Minibinder Mutations Against a Thioredoxin-like Fold Protein

The target is a thioredoxin-like fold domain-containing protein from the Bacteroidota/Chlorobiota group.

Target sequence: MKTEVKILHSSCCATGSPIKAHIEKVAENNNINVDIEEFSELKDTMVYGTMTFPSIVVNGKVYDYKKYWTEEKLLSIL

Starting binder sequence: PSPAEREARRRELIRMLRLLRGMIIRTTAKIRELQAQGESPQDRKDIRDYKHILRMYIAEFRKSARELAALN

Predicted structure:
Amino acid sequence: MKTEVKILHSSCCATGSPIKAHIEKVAENNNINVDIEEFSELKDTMVYGTMTFPSIVVNGKVYDYKKYWTEEKLLSIL
Amino acid sequence: PSPAEREARRRELIRMLRLLRGMIIRTTAKIRELQAQGESPQDRKDIRDYKHILRMYIAEFRKSARELAALN
């Protein structure tokens, strides 16, 4: 079973994100299967109702990545 | 674009404007909340970050509104 994760970037992000790699590493180290999609255009990210960037969406809930990036926090929502 | 494609785009823009209006309201309310708490260095940084995001939503709202007007 895979946990679906969406990464919401502001429109100012032009290159690949270290956020995806970090989440993949945390998931791998804890035997969690993840499926990660990244969105960087406001038309795609605003449908999730985020007030912050970068954000992640897990199980339909939006999280401020600046507050949830730690391994302990990520594991609590994956 | 065909008349059907133009109408579909119009509906999409109206949906986007509704969402953006909601986000502008919510982000403004969050800024006011933080301003009322006092102004620690962390609160000032959070307010700046929310203001940047608010400007992004306002800019997209204006762009979408101009596009919708061009379709009418």
């Amino acid at each position: 079973m895979k946990t679906e994760v969406k990464i919401l970037h502001s429109s100012c992000c032009a290159t690949g994100s270290p956020i995806k790699a970090h989440i993949e590493k945390v998931a791998e180290n804890n035997n969690i299967n993840v499926d990660i999609e990244e969105f960087s255009e406001l038309k795609d990210t605003m449908v999730y109702g985020t007030m912050t960037f970068p954000s992640i969406v897990v199980n339909g809930k939006v999280y401020d990545y600046k507050k949830y990036w730690t391994e302990e926090k990520l594991l609590s929502i994956l | 674009p065909s008349p059907a494609e133009r109408e579909a785009r119009r509906r999409e823009l109206i949906r986007m404007l509704r969402l953006l209006r909601g986000m502008i309201i919510r982000t403004t309310a969050k800024i006011r909340e933080l301003q009322a708490q006092g102004e620690s260095p962390q609160d000032r940084k959070d307010i700046r970050d929310y203001k940047h995001i608010l400007r992004m939503y306002i800019a997209e709202f204006r762009k979408s509104a101009r596009e919708l007007a061009a379709l009418n």

All structures and binding effects described here are computed predictions rather than measurements.

1. Q: Binder Y57, on helix 2, rests against target L42 and hydrogen-bonds to the backbone of target T50. Does Y57M reduce the binder's affinity? A: No, predicted affinity stays about the same, and the start remains the working design. Methionine loses the hydrogen bond but touches target L42 and M51. Binder M23 also reaches target M46, while binder Y50 leaves target T52. The new packing may offset the losses.

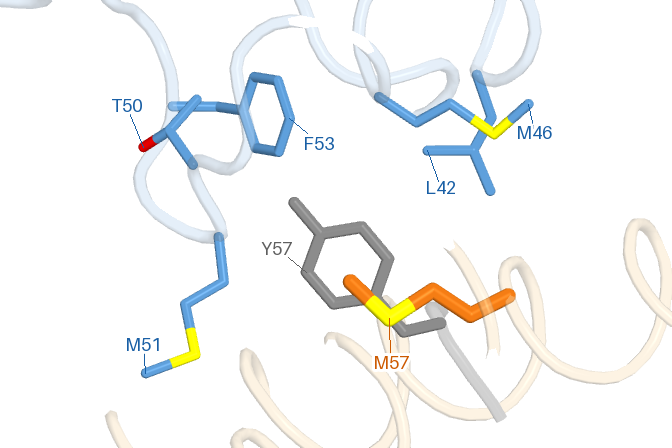
Y57M near target L42, T50 and M51, with the old side chain gray, the new one orange and target residues blue. Here and below, any dashes link polar atoms that lie close in one sampled model; the text goes by what most predictions agree on, which may be fewer bonds.

2. Q: Binder L20, on helix 1, touches target M46, and binder M56, on helix 2, touches target S10. Does L20Y+M56F raise, lower or preserve binding? A: It lowers predicted binding and is dropped. The variant cannot be placed reliably on the target, so its contacts are unknown. The rings may be too bulky, but neither mutation can be blamed alone.

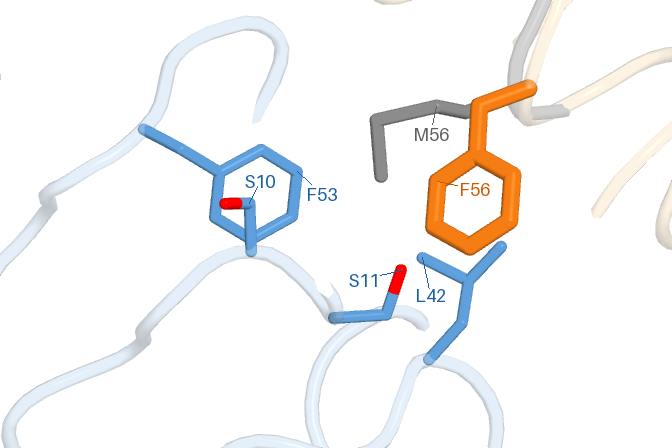
M56F near target S10, S11, L42 and F53, with the variant laid onto the earlier design's pose.

3. Q: Binder M23, on helix 1, lies against target G49, and binder E60, on helix 2, against target L42. Could M23L+E60F boost binding? A: Yes, a large boost is predicted, and this becomes the working design. L23 touches target M46 and G49, and F60 covers target L42, K43 and M46, although binder Y50 loses target T52. Better burial of this largely nonpolar patch probably helps, but the two contributions cannot be separated.

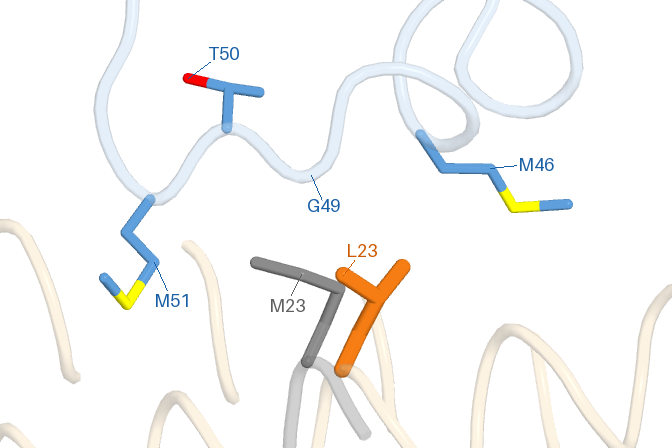
M23L near target M46, G49, T50 and M51.

4. Q: Binder L20 sits against target M46. Is the L20A variant expected to keep, gain or lose binding? A: It is expected to gain binding, and L20A joins the working design. Alanine still touches target M46, which binder Y57 now reaches too, and binder M16 meets target K43. A smaller side chain may let its neighbors settle closer.

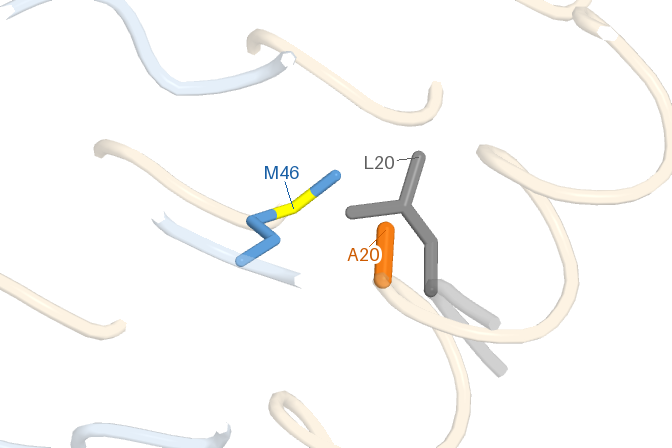
L20A beside target M46.

5. Q: Binder L19, on helix 1, contacts the helical target residues M46 and V47. Is L19S expected to increase affinity? A: No; a large decrease is expected, so L19 stays. Serine only grazes target M46 and loses V47. It is probably too short and polar to cover these hydrophobic side chains.

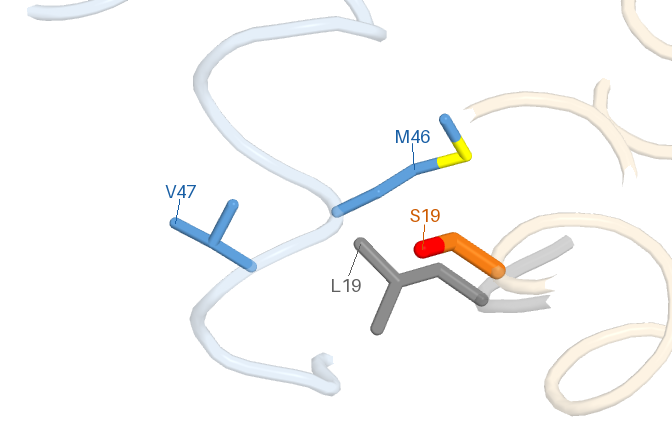
L19S beside target M46 and V47.

6. Q: With binder L19 still against target M46 and V47, does L19F reduce affinity? A: Yes, predicted affinity falls sharply, and the mutation is dropped. Phenylalanine touches the same target residues, so the contacts do not explain the loss. Leucine's size and shape may matter as well as its hydrophobicity.

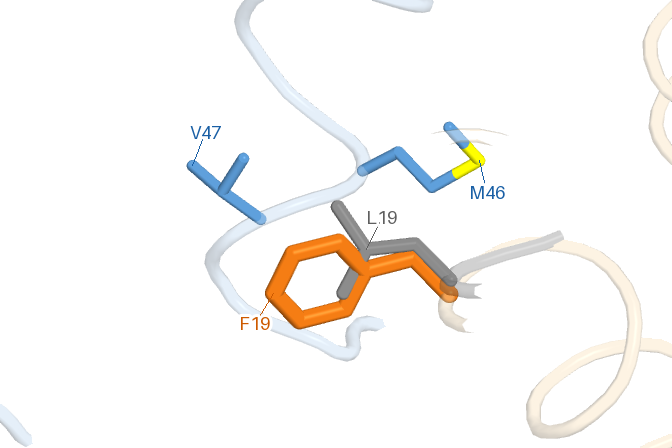
L19F beside target M46 and V47.

7. Q: Binder R15, on helix 1, just brushes target V47, while binder Y50, on helix 2, lies on target loop residues M51 and T52. Does R15F+Y50L raise, lower or preserve binding? A: It roughly preserves predicted binding, and the working design is unchanged. F15 settles against target V47, L50 keeps only marginal contact with target M51, and binder I53 picks up target T52. A gain at one site may balance a loss at the other.

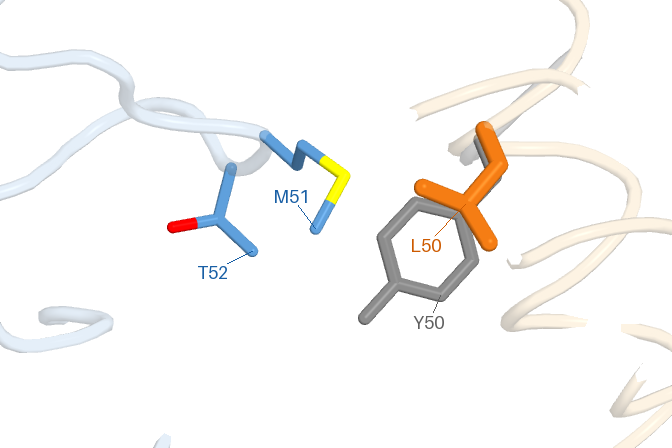
Y50L beside target M51 and T52.

8. Q: Binder I53, on helix 2, leans on the target's loop residue F53. Could I53N boost binding? A: Yes, binding is predicted to improve, and I53N enters the working design. Asparagine trades that packing for a hydrogen bond to the backbone of target M51. A compact amide plausibly suits a loop with accessible backbone, through either its size or its polarity.

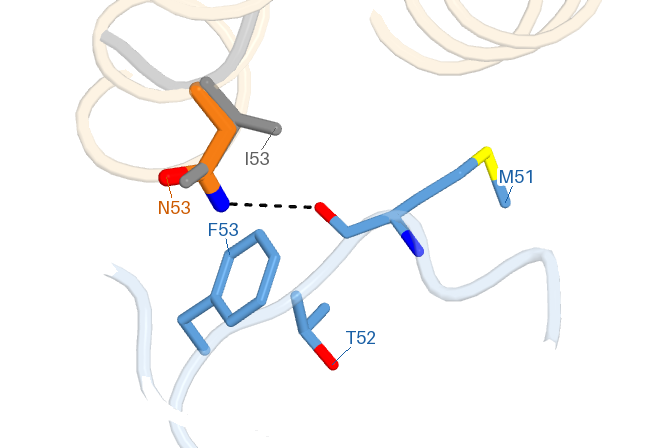
I53N near target M51, T52 and F53.

9. Q: Binder N53 hydrogen-bonds to the backbone of target M51. Should the N53V variant keep, gain or lose binding? A: It is predicted to keep about the same binding, so N53 stays. Valine contacts target M51 and F53 without the hydrogen bond. Asparagine and valine are both smaller than isoleucine, which suggests that fit matters more here than that bond.

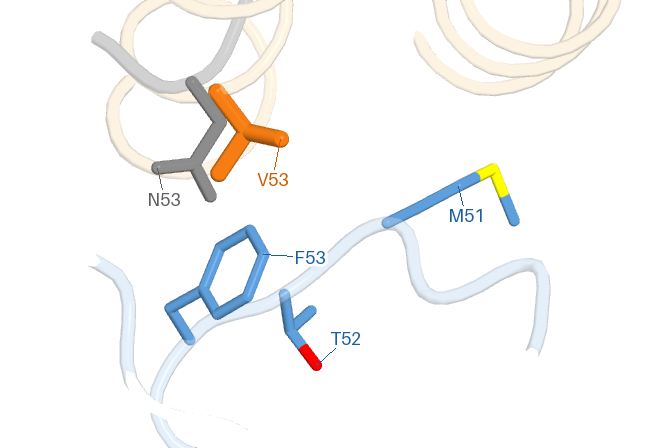
N53V near target M51, T52 and F53.

10. Q: Binder Y57 now touches target L42, M46 and F53 and hydrogen-bonds to the backbone of target T50. Is Y57L expected to increase affinity? A: No; a large decrease is expected, and Y57 is retained. Leucine reaches only target M51. Other contacts shift: binder Y50 gains a hydrogen bond to target T52, for example, while binder A20 loses target M46 and binder M56 loses target S10. Leucine seems unable to fill the ring's place.

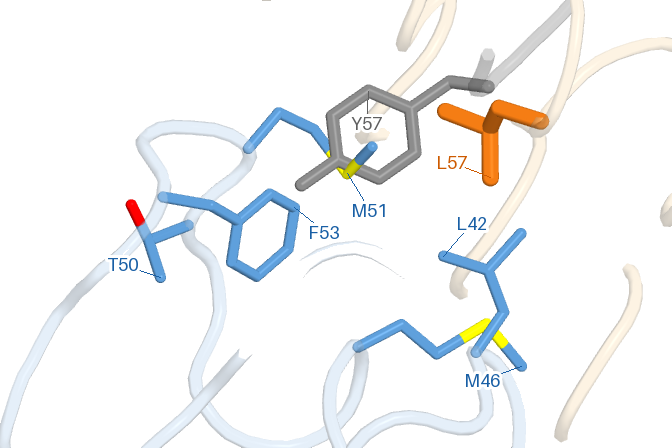
Y57L among target L42, M46, T50, M51 and F53.

11. Q: On helix 1, binder M16 touches target K43 and binder A20 touches target M46. Does M16D+A20G reduce affinity? A: Yes, it reduces predicted affinity and is dropped. Both new residues merely skim target M46, and aspartate forms no salt bridge with target K43. Lost packing or glycine's tendency to loosen helices could be responsible; neither mutation is tested alone.

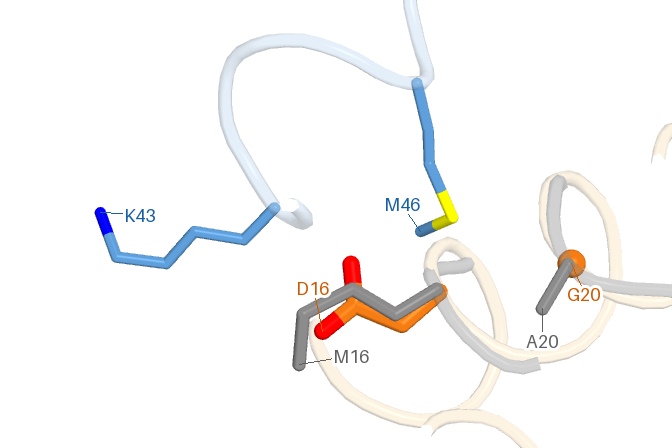
M16D+A20G near target K43 and M46.

12. Q: Binder Y57 spans target L42, M46 and F53 and bonds to the T50 backbone. Does Y57I raise, lower or preserve binding? A: It greatly lowers predicted binding, so Y57 stays. Isoleucine touches target L42 and M51 without that hydrogen bond, and neighboring contacts rearrange. Flexible methionine may substitute for tyrosine better than branched side chains do, although round 1 uses a different working design.

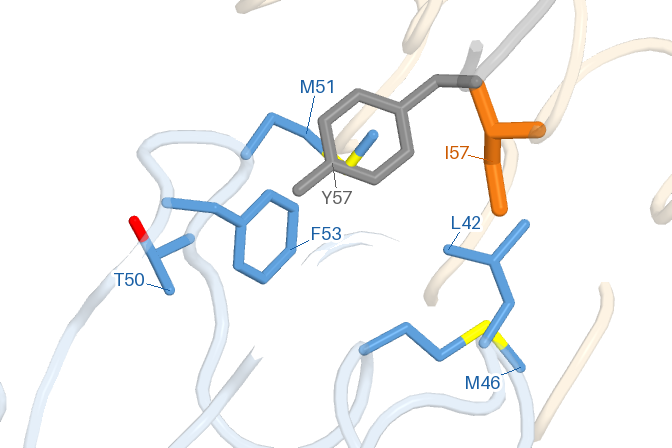
Y57I among target L42, M46, T50, M51 and F53.

13. Q: Binder N53 holds its hydrogen bond to the backbone of target M51. Could N53F boost binding? A: No, a steep reduction is predicted, and N53 remains. The new ring meets target T52 and F53, but binder M56 loses target F53 and binder Y57 loses target M46. Target K66 gains a salt bridge with binder D49 but also sits near the like charge of binder K45. The bulky ring probably forces a poorer fit.

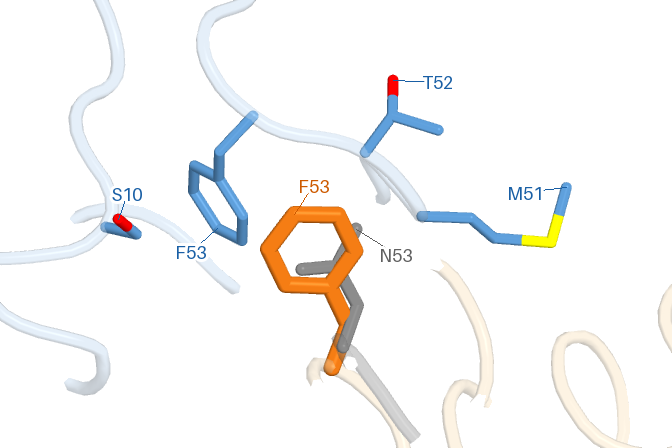
N53F near target S10, M51, T52 and F53.

14. Q: Binder Y50 covers target M51 and T52. Is the Y50N variant expected to keep, gain or lose binding? A: A large loss is expected, so Y50 stays. Asparagine finds no stable contact with the target. Binder A20 and L23 lose target M46 and G49, respectively, and binder N53 loses its hydrogen bond. Since leucine is tolerated here alongside R15F, nonpolar bulk may be what helps seat the binder.

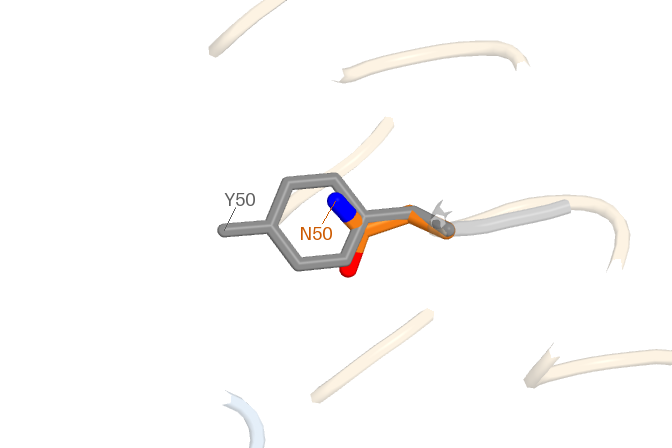
Y50N, with the old binder laid onto the new pose and no target residue close enough to draw.

15. Q: Binder L23 nestles against target M46 and G49. Is L23R expected to increase affinity? A: No; a large decrease is expected, and L23 is kept. Arginine retains both contacts and hydrogen-bonds to the backbone of target G49, but binder R26 loses its own bond there. The mutation apparently just swaps hydrogen bonds while bringing charge into a site suited to nonpolar residues.

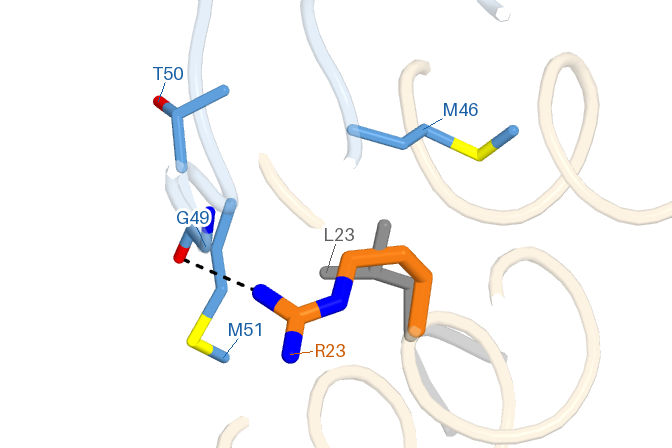
L23R near target M46, G49, T50 and M51.

16. Q: Binder L19 still contacts target M46 and V47. Does L19S reduce affinity now that the working design carries N53? A: Yes, it reduces predicted affinity, and L19 stays. Serine contacts target M46 but misses V47. As in round 5, lost hydrophobic cover is the likely cause.

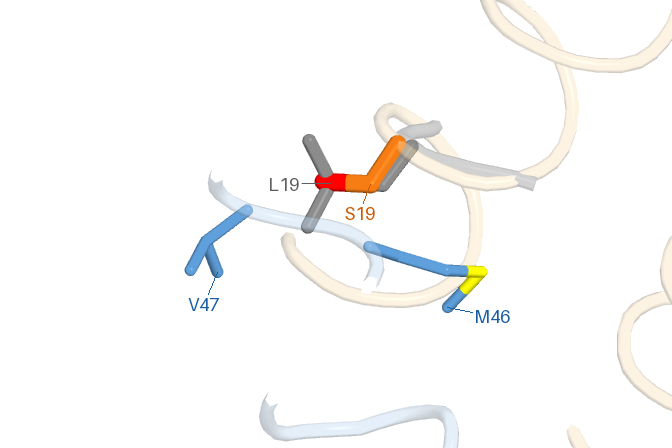
L19S beside target M46 and V47.

The best design overall is the working design from round 8, which carries L20A+M23L+I53N+E60F and is predicted to bind far better than the start, with a confidently modelled interface.

Final binder sequence: PSPAEREARRRELIRMLRLARGLIIRTTAKIRELQAQGESPQDRKDIRDYKHNLRMYIAFFRKSARELAALN

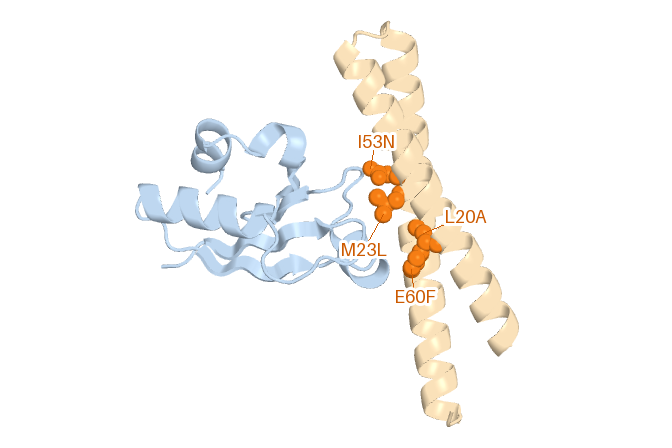
The whole final complex, with the target pale blue, the binder pale orange and side chains that differ from the start as orange spheres.

The predictions favor a binder that covers the target's helical patch of L42, K43, M46 and V47 with well-fitted nonpolar side chains. On the binder, that means leucine at 19, a small alanine at 20, and leucine at 23 together with phenylalanine at 60. Along the target's loop from G49 to F53, they favor tyrosine at binder position 57 for packing and a backbone hydrogen bond, a large residue such as tyrosine at 50, and a compact asparagine or valine at 53, with binder R26 left free to bond to target G49.

They disfavor serine or phenylalanine at binder position 19, arginine at 23, asparagine at 50, phenylalanine at 53, and leucine or isoleucine at 57, along with the combinations L20Y+M56F and M16D+A20G.